# A nanobody against TsaE

TsaE, here from a Chloroflexota bacterium, is a protein involved in making the tRNA modification threonylcarbamoyladenosine. The site examined spanned helices, loops and exposed strands, mixing hydrophobic and charged side chains.

Target sequence: MTQPALQIFSPNAHSTRQFGQQLGQLLQPHDVVCLVGGLGAGKTTFAAGVGQGWGSTSRLTSPTYTLVHEHHRSADSQTLYHVDAYRLETPDALESVGFGDIWEGNGPILIEWPERLGDMLPSEHLWIEIEAESELDENQRTLRFWSQGERAGQLLTEFEASRK

Starting nanobody, of 124 residues: DVQLVESGGGLVQPGGSLRLSCAYSGSTSSINSMDWYRQAPGKERELVAGIFRFPYLGADSTNYADSVKGRFTISRDSAKNTVYLQMNSLKPEDTAVYYCNAFLMTRSGFGNYWGQGTQVTVSS

A model of the two together, with the target as the first chain:
Amino acid sequence: MTQPALQIFSPNAHSTRQFGQQLGQLLQPHDVVCLVGGLGAGKTTFAAGVGQGWGSTSRLTSPTYTLVHEHHRSADSQTLYHVDAYRLETPDALESVGFGDIWEGNGPILIEWPERLGDMLPSEHLWIEIEAESELDENQRTLRFWSQGERAGQLLTEFEASRK
Amino acid sequence: DVQLVESGGGLVQPGGSLRLSCAYSGSTSSINSMDWYRQAPGKERELVAGIFRFPYLGADSTNYADSVKGRFTISRDSAKNTVYLQMNSLKPEDTAVYYCNAFLMTRSGFGNYWGQGTQVTVSS
């Protein structure tokens, strides 16, 4: 049984976005952040926060049919890759994403639906599960965090410290 | 090289329950995730529920479409090579052909396998 390294309650969408902002401020090149949760679980809200915290000049919205969006910030030449593997259904779609270029890119990588990637998923990553808490309160969420690899562990430790 | 067979569909009254089964066979050790989709007449196929194994978590994780959350439950019995969809509090809007899907992606290959579908009709 694997327990999360960190579990957070989010009372509303604003708080979920703020947690994303706090994480985004800490992202470094090659950081891999995986977002897990069903449709409507709050992944897009959290991702928008990550973009804001990182300093993106464009809003992070789910890539959907294009599978990947590239985002930039004015502070440097880094590129934040926002990948949505939901529509990764064919070999042609897999080729069109260009994971080699993404993994070698200059910036962090945010992945929705990482469970579709299997062995293609980088072994070092931060894994965030977002789950609705109650049928009666659509905006409450529990966020659970796991890390794999030394840098991902450091990132999670910094994130936890920044919340205080 | 993965084969999927759905069963358990049928006619049910609003408010009723059905349990769908998806038996899988063949080269199943590499399956990343299994999902239930549905397609109503004249509509696009949509994801209903998914279950995936994250090897280092040691347990299955699940997800659901908003329209079925709280009413439907996906589960897996690995000993029987079967995935289930327990559907409770059924509504006429749940009427559709339900499809089982198995997805795998490995360094050596890609597979996206579908069953034949099973009809679910919710009608008084």

Numbering ran sequentially along each chain, without an antibody scheme. However plausible, all structures and binding effects described here were computed, not measured.

## The aromatic faces of CDR2 and CDR3

The first design combined F54L, F103I and F110G. On the target, these phenylalanines had touched, respectively, Trp127; Leu88 and Arg116; and Glu89, Thr90 and Pro91. One would have expected the variant to bind about as tightly as the starting design, which was retained. Leu54 and Gly110 only grazed the target, while Ile103 met its Glu89. New packing between binder Met105 and target Pro91 may have partly compensated.

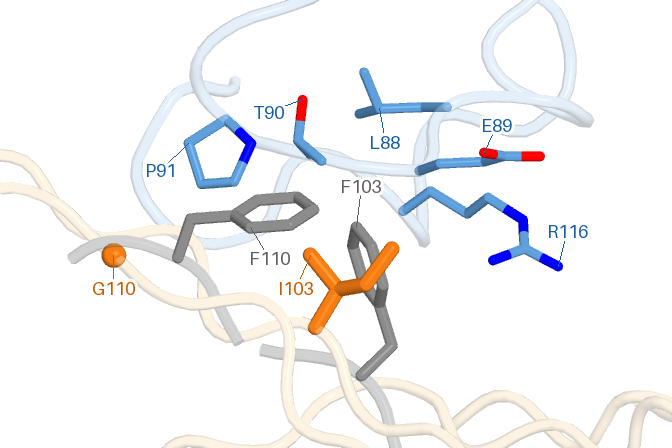
F110G and F103I near target Leu88, Pro91 and Arg116, with old side chains gray, new ones orange and target residues blue. Throughout, dashed lines are the polar contacts of just the one model drawn; the description keeps to bonds found in a majority of the models.

Next came Y56T, F103L and T106I. Tyr56 had hydrogen-bonded to target His125 and touched Gln148, Phe103 had met target Leu88 and Arg116, and Thr106 target Asp119. This combination was predicted to bind more loosely. No reliable pose emerged, so the cost of losing two rings could only be suspected.

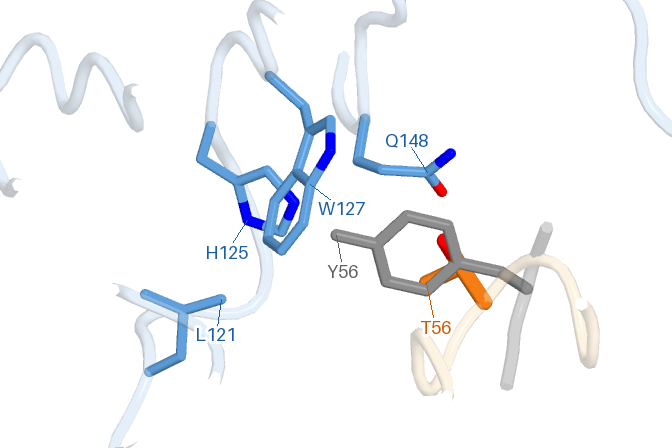
Y56T, overlaid on the earlier pose, near target His125 and Gln148.

F103V and F110Y altered both CDR3 rings lying along the target's Leu88–Pro91 stretch. Swapped into the starting design, they impaired predicted binding. The complex was too uncertain to separate the effects of a shortened side chain and an added hydroxyl.

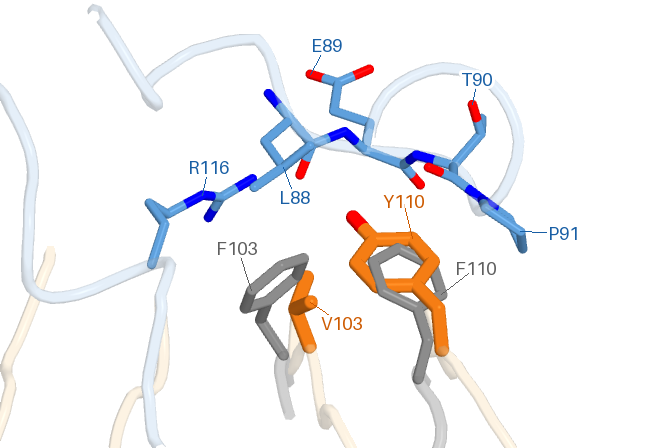
F110Y and F103V, overlaid on the earlier pose, near target Leu88, Pro91 and Arg116.

## The strand face and the leucine patch

Y56F removed the hydroxyl beside target His125, while M105L replaced a methionine that touched target Leu88, Leu94, Leu117 and Met120 and shared a backbone hydrogen bond with Asp119. Tighter binding was expected, and this became the best design so far. Phe56 packed against target Trp127, Trp146 and Gln148, its backbone bonding to Thr2. Leu105 kept target Leu94, Leu117 and Met120, and binder Tyr37 gained a hydrogen bond to target Arg116. Better hydrophobic fit plausibly outweighed the lost bonds, though neither replacement was tested alone.

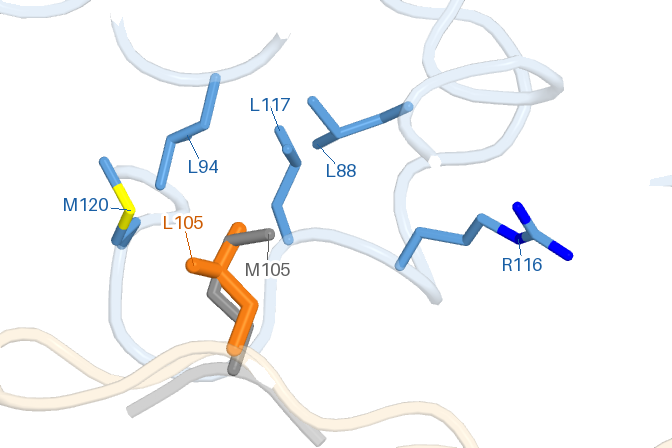
M105L among target Leu88, Leu94, Leu117 and Met120.

N32V, L57T and F103L followed. Asn32 had hydrogen-bonded to the backbone of target Arg116, Leu57 had met target Thr2 and Trp146, and Phe103 still lay against target Leu88 and Arg116. Here the prediction was for far looser binding, without a dependable pose. Valine's inability to form a side-chain hydrogen bond was one possible cause.

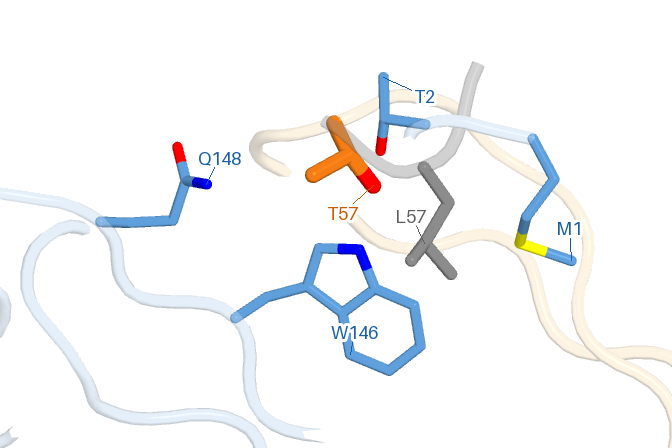
L57T, overlaid on the earlier pose, near target Thr2 and Trp146.

Another design combined F54L, T106I and F110G. Phe54 now touched target Glu115, Leu121 and Trp127, Thr106 brushed target Asp119, and Phe110 covered target Glu89–Pro91. Introduced into the best design so far, these greatly impaired predicted binding and left the pose unresolved. F54L and F110G had been tolerated earlier, suggesting that Ile106 or the different sequence context mattered.

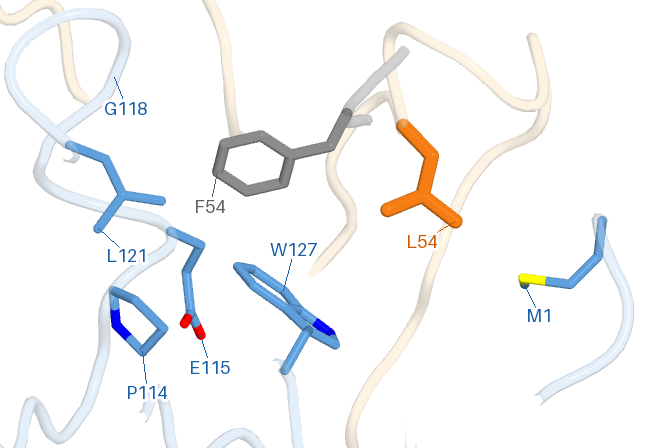
F54L, overlaid on the earlier pose, near target Glu115, Leu121 and Trp127.

## The CDR3 flank

F103Y, T106Y and F110L changed the residues facing, respectively, target Leu88 and Arg116, Asp119, and Glu89–Pro91. One would have expected much weaker binding. With no trustworthy pose, crowding by the tyrosines could not be distinguished from loss of the ring at 110.

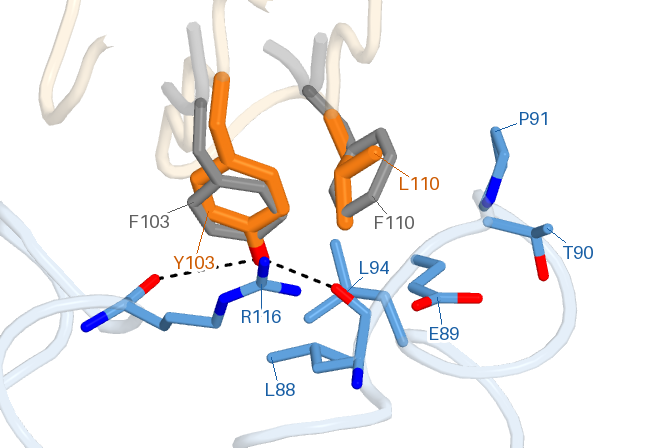
F110L and F103Y near target Leu88, Pro91 and Arg116.

F54Y added a hydroxyl to the ring against target Glu115, Leu121 and Trp127, while F110A removed the ring over target Pro91. As for this pair, predicted binding was far looser and the placement uncertain. Alanine may have left Pro91 uncovered, although the first design had tolerated glycine there.

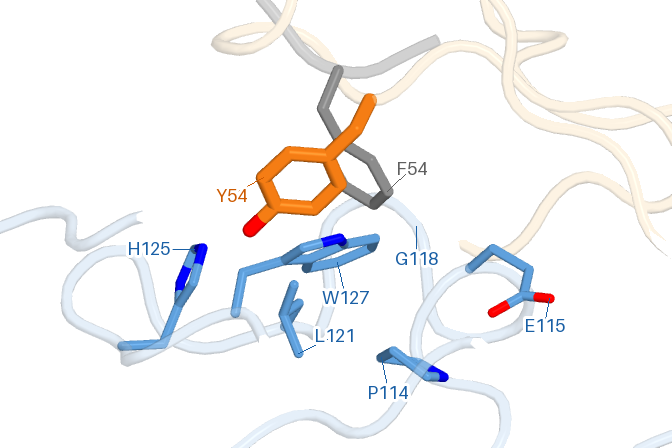
F54Y near target Glu115, His125 and Trp127.

## Around target Glu115 and Trp127

S33V replaced a CDR1 serine that had no persistent target contact. Swapped in alone, it greatly boosted predicted binding and was carried forward. Val33 packed against target Glu115 and Arg116. Even charged residues have nonpolar stems, and the small branched side chain probably filled unused space against them.

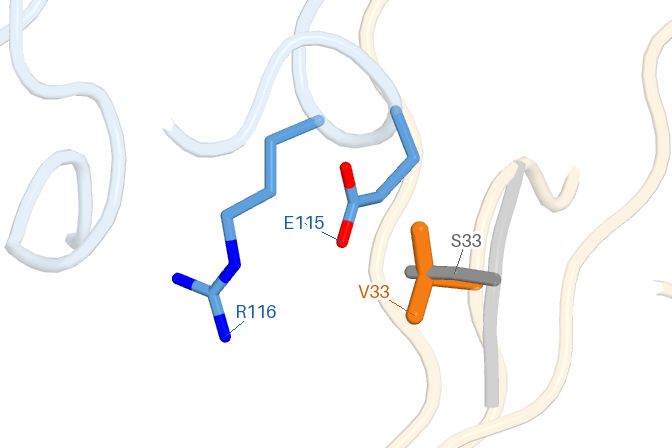
S33V beside target Glu115 and Arg116.

F52L replaced a ring lying against target Val36, Glu115 and Trp127. The variant was expected to bind much more weakly and could not be placed reliably. This lone replacement suggested that hydrophobicity was insufficient here without phenylalanine's broad, flat face.

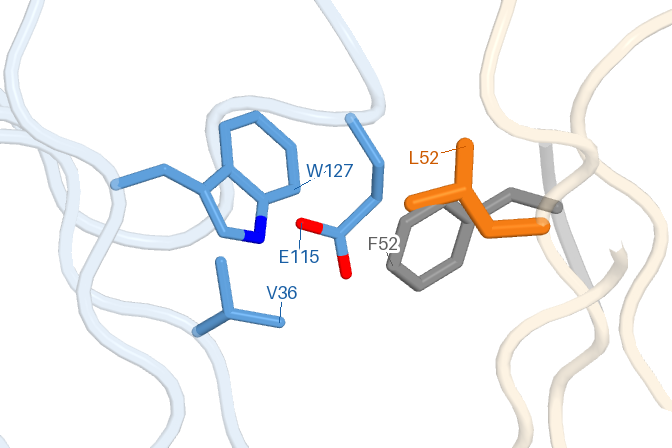
F52L, overlaid on the earlier pose, near target Val36, Glu115 and Trp127.

F54Y was then combined with P55K and L57I. Phe54 had touched target Glu115, Leu121 and Trp127, and Pro55 nothing consistently. Leu57 had packed against target Met1, Trp127 and Trp146, with backbone bonds to Thr2. For this trio, predicted binding was tighter, making it the best design so far. Tyr54 hydrogen-bonded to target His125 and packed against it and Trp127. Ile57 retained target Thr2 and Trp146, Lys55 made no lasting contact, and Phe56 lost both target tryptophans. The new bond may have helped, but credit could not be divided. The result also cast suspicion on F110A in the earlier F54Y pairing.

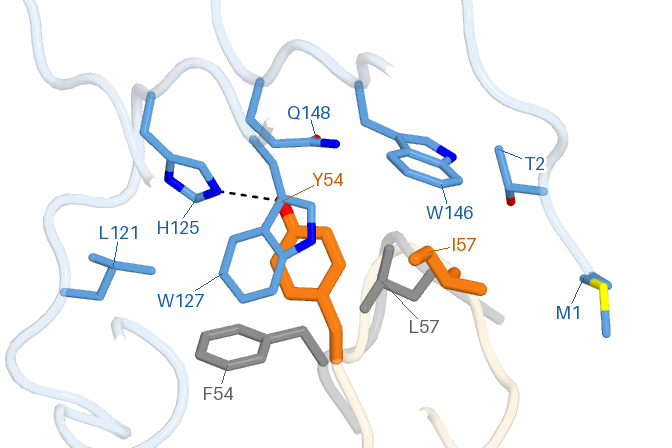
L57I and F54Y near target Thr2, His125, Trp127 and Trp146.

V33W and F110W enlarged the side chains against target Glu115 and Arg116, and Glu89–Pro91, respectively. Placed in the best design so far, they severely impaired modelled binding. No convincing pose remained; tryptophan may have been too bulky at either position.

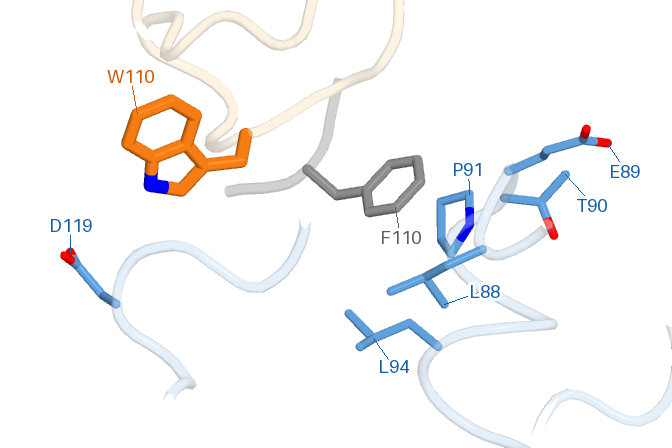
F110W, overlaid on the earlier pose, near target Glu89, Thr90 and Pro91.

## The CDR2 tip and the target's N-terminus

Y54R, F56Y and T106V came next. Tyr54 had engaged target His125 and Trp127, Phe56 target Thr2 and Gln148, and Thr106 had skimmed target Asp119. One would have expected far weaker binding. Arg54 formed a salt bridge with target Glu129, Tyr56 hydrogen-bonded to target His125 and Gln148, and Val106 packed against target Asp119. However, the pose shifted, separating binder Phe52 from target Trp127 and Leu47 from target Trp113, and breaking Ile57's backbone bond to target Thr2. These losses apparently outweighed the new polar contacts.

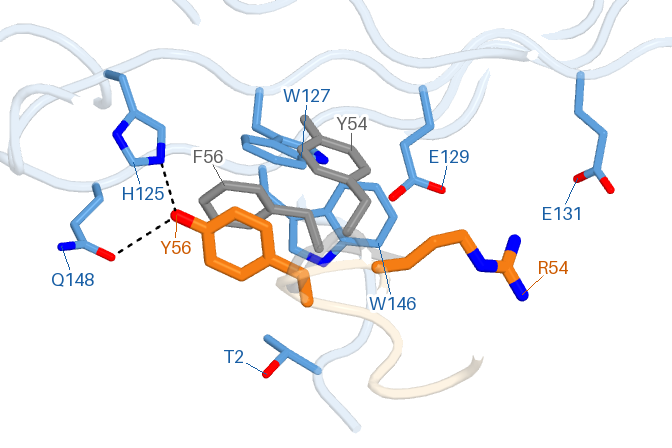
F56Y and Y54R near target His125, Glu129 and Gln148, with the old binder overlaid on the new pose.

F56I, T106N and R107E replaced the ring beside target Gln148 and two residues facing target Asp119, whose backbone accepted a hydrogen bond from Arg107. In this case predicted binding was about unchanged, and the replacements were not kept. Ile56 preserved the backbone bond to target Thr2 and packed against Trp146 and Gln148, while Asn106 and Glu107 disengaged. The Asp119 contacts seemed dispensable, unless offset by gains such as a new salt bridge from binder Lys69 to target Glu131.

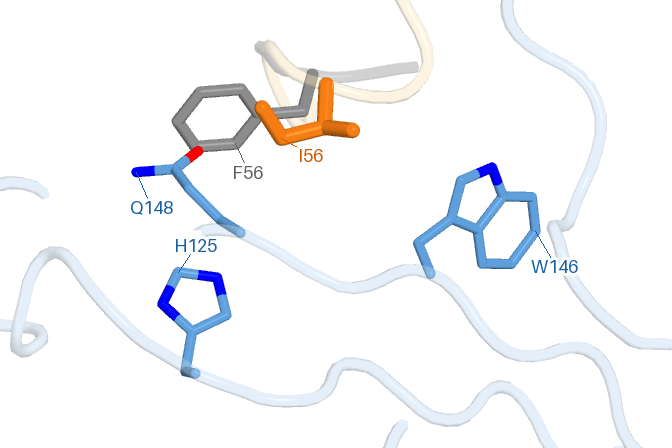
F56I near target His125, Trp146 and Gln148.

I57Y replaced the isoleucine that touched target Trp146 and bonded to Thr2 through its backbone. Swapped in, it impaired predicted binding. Tyr57 packed against target Trp127 and Trp146, but both it and Phe56 lost their backbone bonds to target Thr2. The larger ring probably disturbed that pairing.

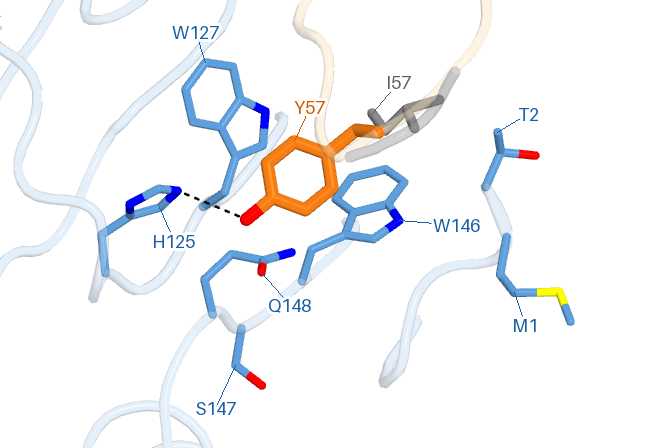
I57Y near target Thr2, Trp127 and Trp146.

Y54V removed the ring that touched target His125 and Trp127 and hydrogen-bonded to the former. Binding was expected to be about as tight, and tyrosine stayed. Val54 still met target Trp127, Phe56 regained both target tryptophans, and binder Ser61 hydrogen-bonded to target Glu129. The His125 bond thus appeared replaceable.

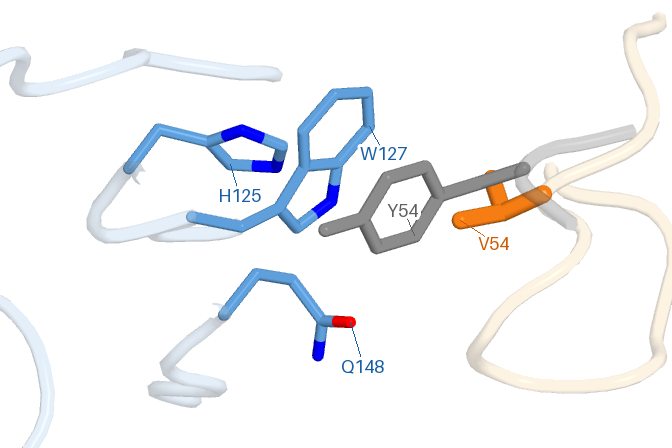
Y54V near target His125 and Trp127.

## What the target favored

The best design overall carried S33V, F54Y, P55K, Y56F, L57I and M105L. It was predicted to bind far more tightly than the start, with a confidently modelled interface.

Final sequence: DVQLVESGGGLVQPGGSLRLSCAYSGSTSSINVMDWYRQAPGKERELVAGIFRYKFIGADSTNYADSVKGRFTISRDSAKNTVYLQMNSLKPEDTAVYYCNAFLLTRSGFGNYWGQGTQVTVSS

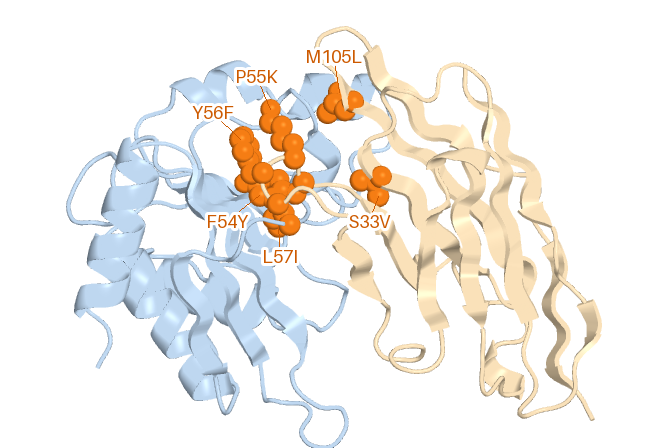
The final complex, with the target pale blue, the binder pale orange and changed side chains as orange spheres.

The predictions favored a compact hydrophobic residue at binder position 33 and a phenylalanine at 52, the two preferences most clearly shown by single replacements. Around target Arg116, binder Asp35 supplied a salt bridge and Asn32 a backbone-directed hydrogen bond. In CDR3, Leu105 suited the target's Leu94, Leu117 and Met120 patch, flanked by Phe103 and Phe110, which no improved design altered. In CDR2, the predictions favored nonpolar residues at 56 and 57 that preserved backbone bonds to target Thr2, while 54 accepted tyrosine or valine.

They argued against shrinking Phe52, placing tyrosine at 57, introducing tryptophans at 33 and 110 together, or gaining polar contacts at the expense of the established packing.